The target is a phosphoribosyltransferase domain-containing protein from an unclassified Spirochaetota bacterium.

Target sequence, possibly one domain of the full protein: MNNLNISYEMYVELCHELLGRVGSARNEYKAILCPLRGGFFLSYFMSVHLDLPISYIEISSYAGKEQRRFQIGIRPELVDGKFLLCDDIFDSGNTIRQIHSMYPHVQFDTICLVSKIKDAGVTYGFLAEKDQWVDFWWEVM

Starting nanobody, numbered sequentially along the chain: DVQLVESGGGLVQPGGSLRLSCAASESIVSNYLMAWYRQGPGEQRELVAVIFLRGGTFYADSVKGRFTISRDNAKNMVYLLMSNLRPEDTAVYYCNRQAAGPWGQGTQVTVSS

Structure prediction before any mutation:
């Protein structure tokens, strides 16, 4: 019922707010890590504005009987250093924790457009209610 | 420690107007997006309007075209101008930088025939 529609205009505003939060640390980052598909649009924006390359990772979370298989060979080898991890929504944190476990020697700063969790150790543009549906402009094209 | 004080509510006839104000105790209005929420009797708090740092706005469909959010960074104030009020707009109105508590006491708006 309580639906939050992130229009293109809202997306741009959120991206600029996130850019302002991390832009001073630009020189610390080797690259952006982009979880596909959700992380693509924030990652692209940040790549252009920070002049950083993007490493892509395909990763999925299993929920028992709704299991999906995404073995597409996109799993980067990350050099030592610090990366900016960019995603669309932070809800449970399972994807982020899985990435951290796959790359235990890599440092990450994590940003997202929307979080459903306050105080999650993630920099977010907008905090949504837990039971809100979040629809992004690109999902309805 | 951020304090938020909402004011400007009251009893108004359908079709009327009110202007709500939100005073923040710190310079948060210039550093964060700000939002208005409302909570009707027996309902969950819902997002009404957002104003972003760069001045863009968002409105819930139920208020679009009737409500206007604005801010005054120098005074650390956020406003909600409500026009063409309906009985369904009756609620306690809150401002916050997001749903990120702490919440103020809110200001009651009652639209009654």
């Amino acid at each position: 019922m309580n639906n939050l529609n992130i229009s293109y205009e809202m997306y741009v505003e959120l991206c600029h707010e996130l850019l302002g939060r991390v832009g001073s640390a630009r020189n610390e980052y080797k690259a952006i890590l982009c979880p596909l598909r959700g992380g693509f649009f924030l990652s692209y924006f940040m790549s252009v504005h920070l002049d950083l390359p993007i490493s892509y990772i395909e990763i999925s979370s299993y929920a028992g009987k709704e299991q999906r298989r995404f073995q597409i060979g996109i799993r980067p080898e990350l050099v030592d250093g610090k990366f900016l991890l960019c995603d669309d929504i932070f809800d449970s944190g399972n994807t982020i924790r899985q990435i951290h476990s796959m790359y235990p020697h890599v440092q990450f700063d994590t940003i997202c457009l929307v979080s459903k969790i306050k105080d999650a150790g993630v920099t977010y543009g907008f905090l949504a209610e837990k039971d809100q549906w979040v629809d992004f402009w690109w999902e309805v094209m | 420690d951020v304090q938020l004080v909402e004011s400007g509510g009251g009893l108004v006839q359908p079709g009327g107007s009110l202007r709500l104000s939100c005073a923040a105790s710190e310079s948060i209005v210039s550093n964060y997006l700000m939002a208005w929420y409302r909570q009707g009797p027996g309902e969950q708090r819902e997002l009404v309007a957002v104003i972003f740092l760069r001045g863009g706005t968002f409105y819930a469909d139920s208020v679009k075209g009737r409500f206007t959010i604005s801010r005054d960074n120098a005074k650390n104030m956020v406003y909600l101008l409500m026009s063409n009020l309906r009985p369904e707009d009756t609620a306690v109105y809150y401002c916050n930088r997001q749903a990120a508590g702490p919440w103020g006491q809110g200001t009651q708006v009652t639209v009654s025939s």

All structures and binding effects described here are computed predictions, and none has been measured.

The first candidate carries p.Ala100Glu in the binder's CDR3, and it ranks better than the starting design. Ala100 rests against Lys118 in a target loop and hydrogen bonds to it through the backbone. Glu100 gives up those contacts and instead lies against the target's Tyr124 and forms a hydrogen bond with it. The longer side chain offers both a carbon stem to meet the ring and a polar tip, which probably explains the gain. This candidate becomes the template, the best design so far and the one on which further mutations are made.

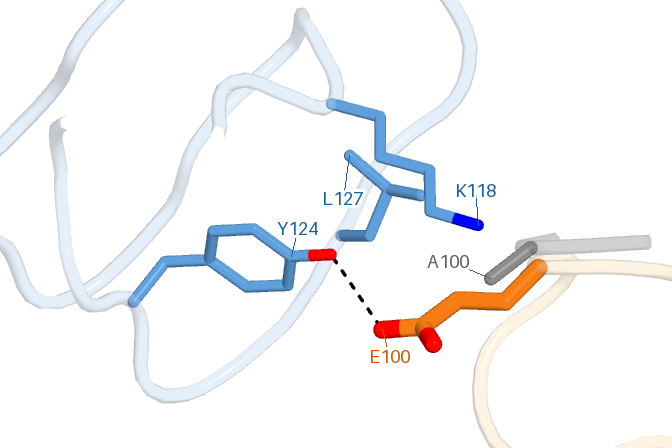
The p.Ala100Glu site with target Lys118, Tyr124 and Leu127, showing the old side chain in gray, the new one in orange and target residues in blue. Throughout, dashed lines are the polar contacts of just the one model drawn; only those that persist from model to model count as bonds in the text.

With p.Glu100Phe at the same position, the candidate is far inferior by the score. Glutamate's contacts with the target's Tyr124 have no counterpart to examine, because the model cannot place the mutant nanobody reliably. Phenylalanine might seem a natural partner for tyrosine, but it lacks a hydrogen-bonding tip, and its rigid ring may fit poorly beside this loop. Glu100 stays.

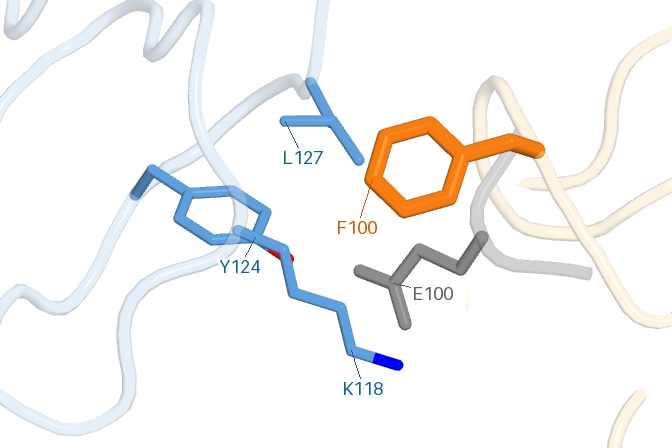
The p.Glu100Phe variant laid onto the earlier design's pose, with target Lys118, Tyr124 and Leu127.

In CDR2, p.Phe52Lys ranks far worse than the template. The binder's Phe52 lies across Met10, Glu13 and Leu14 on a target helix, and with lysine there the predicted binding mode becomes uncertain. Although the helix is rich in glutamates, this spot is largely hydrophobic. The likely cost is the loss of a broad ring over the methionine and leucine, together with a charge placed against them. Phe52 is retained.

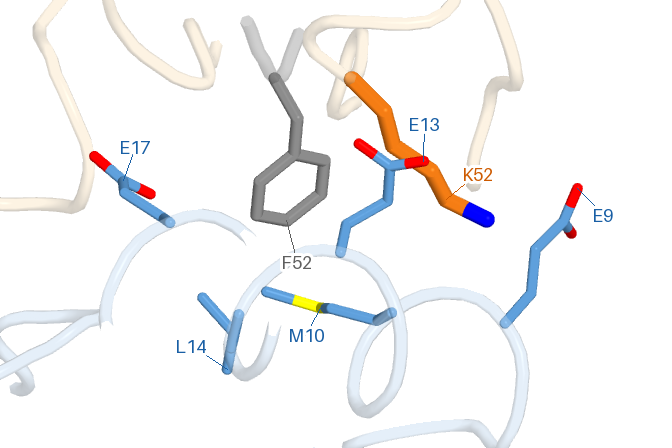
The p.Phe52Lys site with target Glu9, Met10, Glu13, Leu14 and Glu17.

The next candidate combines p.Phe52Leu, p.Leu53Phe and p.Phe58Tyr, all in CDR2, and also ranks far worse. In the template, Phe52 covers the helix patch just described, Leu53 contacts the target's Glu17 and hydrogen bonds to it through the backbone, and Phe58 meets the target's Leu4 and Met10. The mutant yields no dependable arrangement of the two proteins. Each substitution looks conservative, but together they reshape much of one contact surface, and the loss cannot be assigned to any one of them. None is kept.

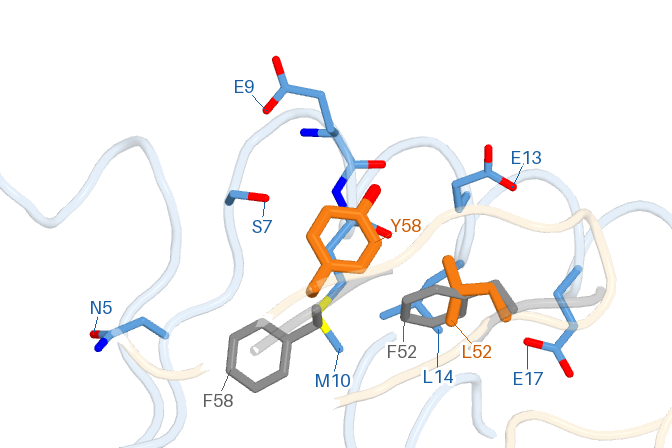
The p.Phe52Leu and p.Phe58Tyr sites, with target residues including Glu9, Met10, Glu13, Leu14 and Glu17.

Introducing p.Gly56Lys in CDR2 gives a candidate that is superior by the score. Gly56 only grazes the target's Glu13, whereas Lys56 lies against it. A salt bridge between the binder's Arg54 and Glu13, present in the starting design but missing from the template, also returns. The binder's Val50 loses contact with target Phe126, and its Phe58 with target Leu4. A long, positive side chain plausibly suits this acidic part of the helix, although Lys56 shows no salt bridge of its own. The template now includes Lys56.

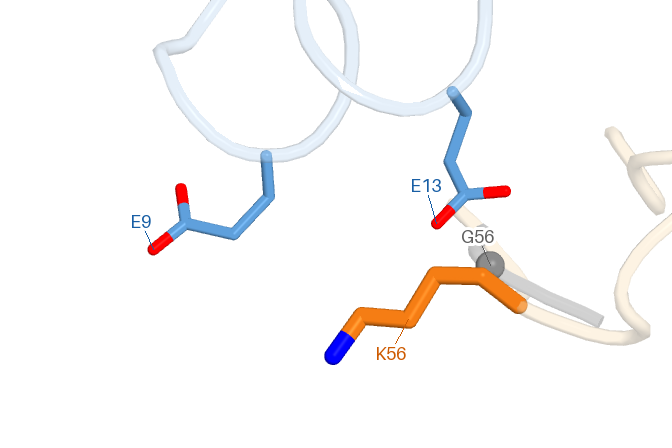
The p.Gly56Lys site with target Glu9 and Glu13.

When p.Lys56His follows, the candidate ranks far worse. His56 keeps the contact with the target's Glu13 and adds one with Glu9, so the contacts alone do not explain the drop. Histidine is mostly uncharged at neutral pH and less flexible than lysine, and touching these glutamates may be worth little without a positive charge to complement them. Lys56 remains.

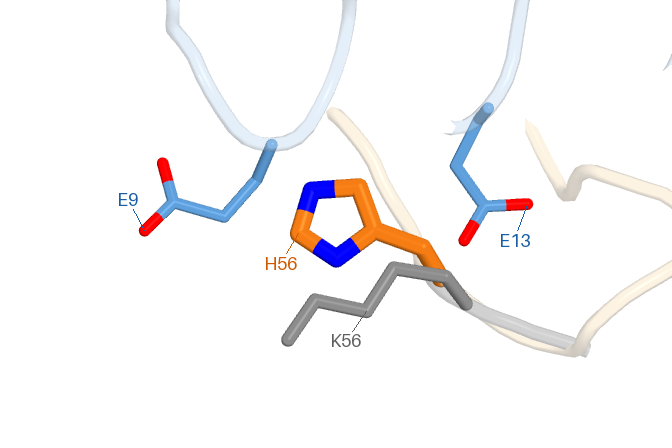
The p.Lys56His site with target Glu9 and Glu13.

The CDR2 mutation p.Leu53Thr ranks better than the template. Like leucine, Thr53 rests against the target's Glu17 and forms a backbone hydrogen bond with it, but its side chain now hydrogen bonds to that residue too. The binder's Arg54 stops packing closely against target Glu13. A hydroxyl is a more natural neighbor for a carboxylate than a hydrocarbon is, and the added bond is the likely benefit. Thr53 is carried forward.

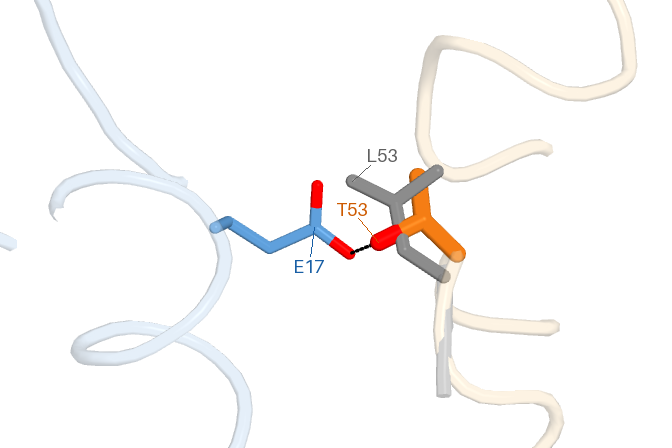
The p.Leu53Thr site with target Glu17.

A candidate with p.Phe58Trp in CDR2 and p.Gln98Glu and p.Gly101Asn in CDR3 is inferior by the score. Phe58 sits against the target's Glu9 and Met10, while Trp58 finds no lasting contact. Gln98 only brushes target Tyr124, Phe126 and Leu127, whereas Glu98 forms a salt bridge with target Arg21 and both packs against and hydrogen bonds to Tyr124. Position 101 stays at the fringe of target Lys118 with either residue. The binder's Phe52 also loses a contact with target Glu17. The losses along the helix may outweigh the new polar contacts, but the mutations are not tested separately. The template is unchanged.

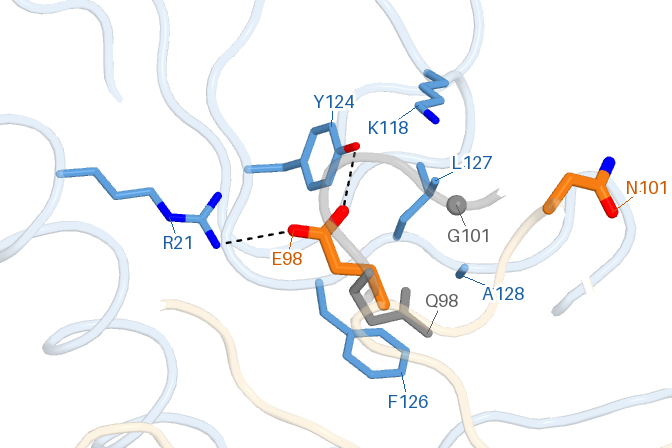
The p.Gln98Glu and p.Gly101Asn sites, with target residues including Arg21, Lys118, Tyr124 and Phe126.

Together, p.Tyr32Asp in CDR1, p.Phe58Asn in CDR2 and p.Gln98Trp in CDR3 rank far worse. Tyr32 leans on the target's Arg21. Asp32 makes a salt bridge with that arginine but also brings its negative charge close to target Glu17. Asn58 keeps only a faint contact with target Met10, in place of phenylalanine's packing on Glu9 and Met10, while Trp98 settles against target Phe126. Charge repulsion and the missing ring at 58 are both plausible causes, and neither is isolated. All three mutations are dropped.

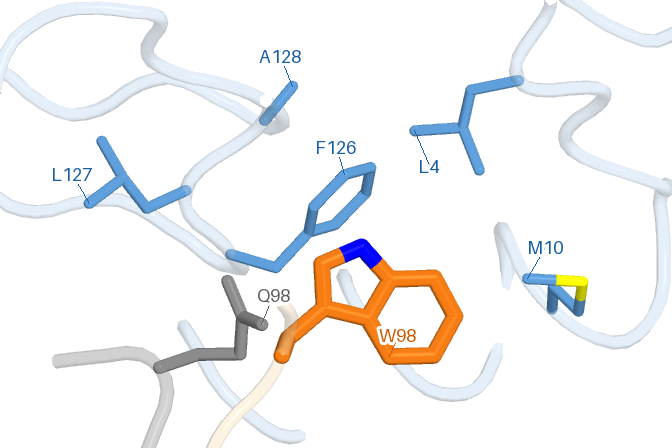
The p.Gln98Trp site with target Leu4, Met10, Phe126, Leu127 and Ala128.

With p.Ala99Pro in CDR3, the candidate ranks better. Ala99 has no persistent contact with the target, but Pro99 fits against the target loop at Tyr124, Gly125 and Phe126. Proline supplies a compact nonpolar surface and restricts the backbone, and either property could help here. The gain comes even though the binder's Tyr32 leaves target Arg21 and its Glu100 moves near the like charge of target Asp119. Pro99 joins the template.

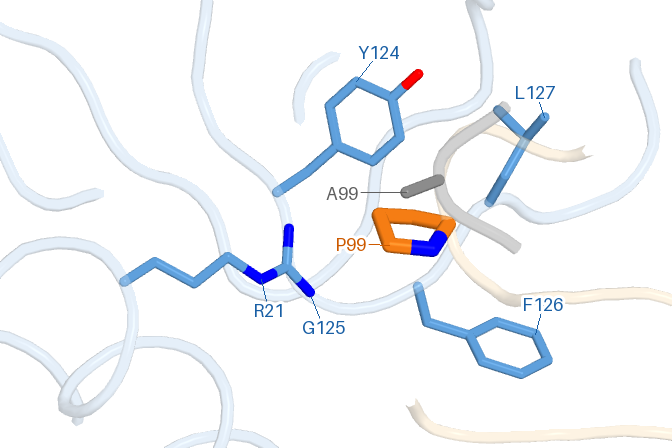
The p.Ala99Pro site with target Arg21, Tyr124, Gly125, Phe126 and Leu127.

The CDR1 mutation p.Ser30Arg leaves the ranking about the same. Neither serine nor arginine makes a sustained contact with the target from this position. A positive charge apparently offers little when it has no acidic partner within reach. The template keeps Ser30.

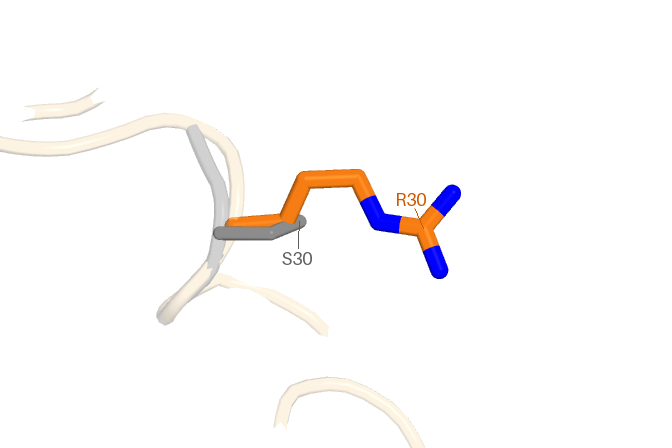
The p.Ser30Arg site, with no target residue close enough to be drawn.

Back in CDR2, p.Thr53Val ranks worse than the template. Val53 preserves the packing and the backbone hydrogen bond with the target's Glu17, but the side-chain hydrogen bond disappears. Valine is nearly threonine's shape, with a methyl in place of the hydroxyl, so the comparison is unusually clean. Threonine outranks both valine and leucine, which suggests that its hydroxyl matters more than its smaller size. Thr53 stays.

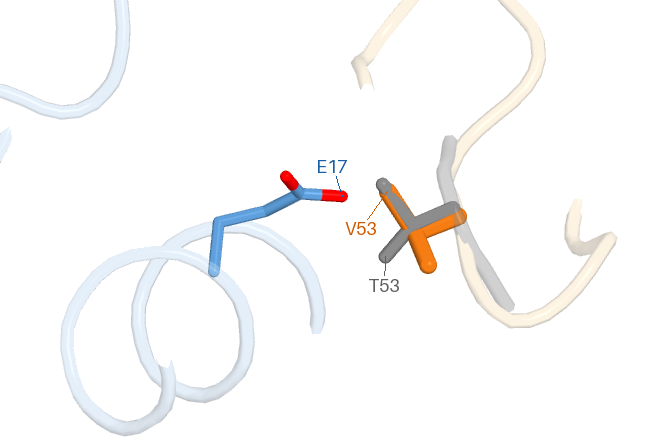
The p.Thr53Val site with target Glu17.

Combining p.Phe58Arg in CDR2 with p.Pro99Trp and p.Glu100Val in CDR3 makes a candidate that is far inferior by the score. In the template, Phe58 meets the target's Glu9 and Met10, Pro99 lies along target Tyr124 to Phe126, and Glu100 rests on Tyr124 near target Asp119. The mutant's position on the target is too uncertain for new contacts to be read. Valine would remove the like charge beside Asp119, but contacts with both the helix and the loop are altered at once, so the individual effects are unknown. The template is retained.

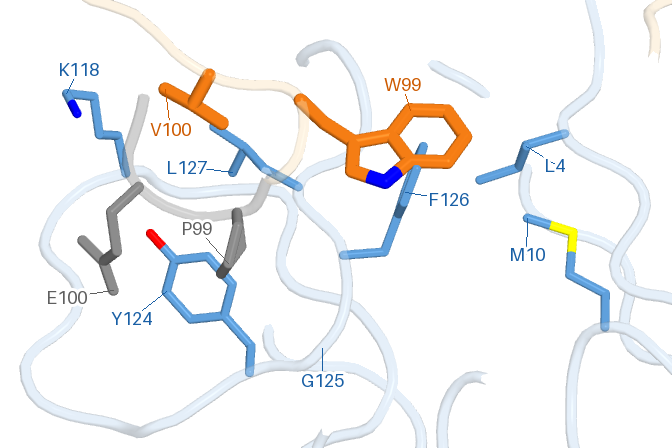
The p.Pro99Trp and p.Glu100Val sites in the variant laid onto the earlier design's pose, with target residues including Lys118, Tyr124, Gly125 and Phe126.

The candidate bearing p.Asn31Ser and p.Leu33Ala in CDR1 and p.Thr57Ala in CDR2 is superior by the score. Binder positions 31 and 57 have no regular contact with the target before or after. Leu33 packs against the target's Phe126, while Ala33 only skims target Glu17, and the binder's Gln98 loses a hydrogen bond to the backbone of target Leu127. These contacts do not explain the improvement. Smaller side chains might let the binder's loops settle more easily, but no single mutation can be credited. All three enter the template.

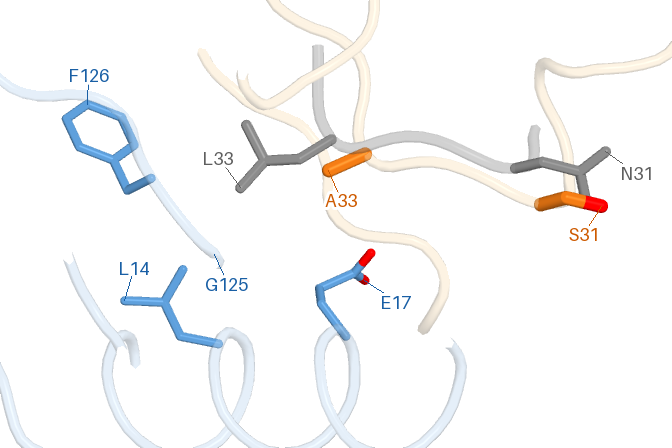
The p.Leu33Ala and p.Asn31Ser sites with target Leu14, Glu17, Gly125 and Phe126.

For p.Phe52Tyr in CDR2, the ranking is essentially unchanged. Phe52 contacts the target's Met10, Glu13, Leu14 and Glu17, and Tyr52 keeps all of these except Met10. Its hydroxyl gains no hydrogen bond. Set beside the lysine result, this suggests that the aromatic ring does the useful work and that an added hydroxyl is merely tolerated. Phe52 remains.

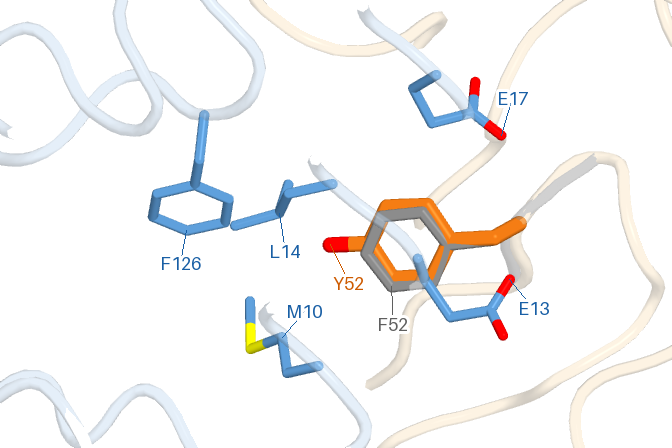
The p.Phe52Tyr site with target Met10, Glu13, Leu14, Glu17 and Phe126.

The best design overall carries p.Asn31Ser, p.Leu33Ala, p.Leu53Thr, p.Gly56Lys, p.Thr57Ala, p.Ala99Pro and p.Ala100Glu. It ranks far better than the starting nanobody, and its interface is predicted with confidence.

Final sequence: DVQLVESGGGLVQPGGSLRLSCAASESIVSSYAMAWYRQGPGEQRELVAVIFTRGKAFYADSVKGRFTISRDNAKNMVYLLMSNLRPEDTAVYYCNRQPEGPWGQGTQVTVSS

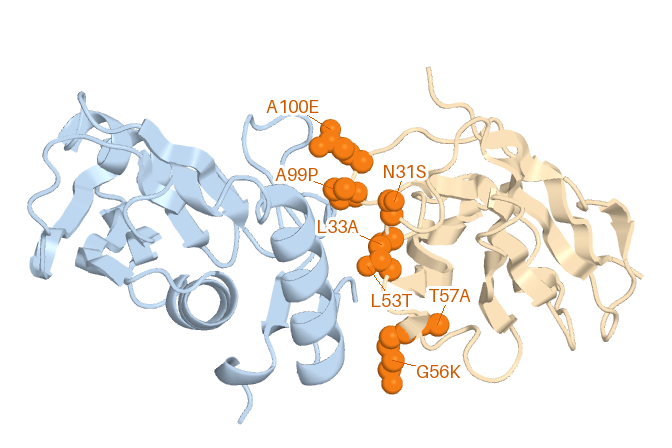
The whole final complex, with the target in pale blue, the binder in pale orange and the side chains that differ from the start as orange spheres.

The predictions favor a binder that engages both the target's acidic helix and its loop around Tyr124 and Phe126. On the helix, CDR2 carries the interface. The preferred residue at binder position 52 is aromatic, either phenylalanine or tyrosine, lying over target Leu14 and its neighbors. Position 53 does best with threonine, whose hydroxyl can bond to target Glu17. Positive side chains appear to suit the area around target Glu13, with binder Lys56 lying against it and binder Arg54 forming a salt bridge to it and a hydrogen bond to target His16. Phe58, against target Glu9, Met10 and Glu13, is worth keeping, although its replacements rank worse only in combination with other mutations.

At the loop, the predictions favor a compact proline at binder position 99 against target Tyr124 and Phe126. They also favor glutamate at 100, which contacts target Lys118 and hydrogen bonds to Tyr124 in the final model despite the nearby Asp119. The binder's framework Leu47 adds packing on target Phe126. Ser31, Ala33 and Ala57 in the binder are supported only as a set.

The modelled results argue against lysine at binder position 52, leucine or valine at 53, histidine at 56 and phenylalanine at 100. Positive charge added away from the interface brings no predicted benefit, and a new salt bridge or extra contact does not ensure a better rank, particularly when existing packing on the helix is lost along with it.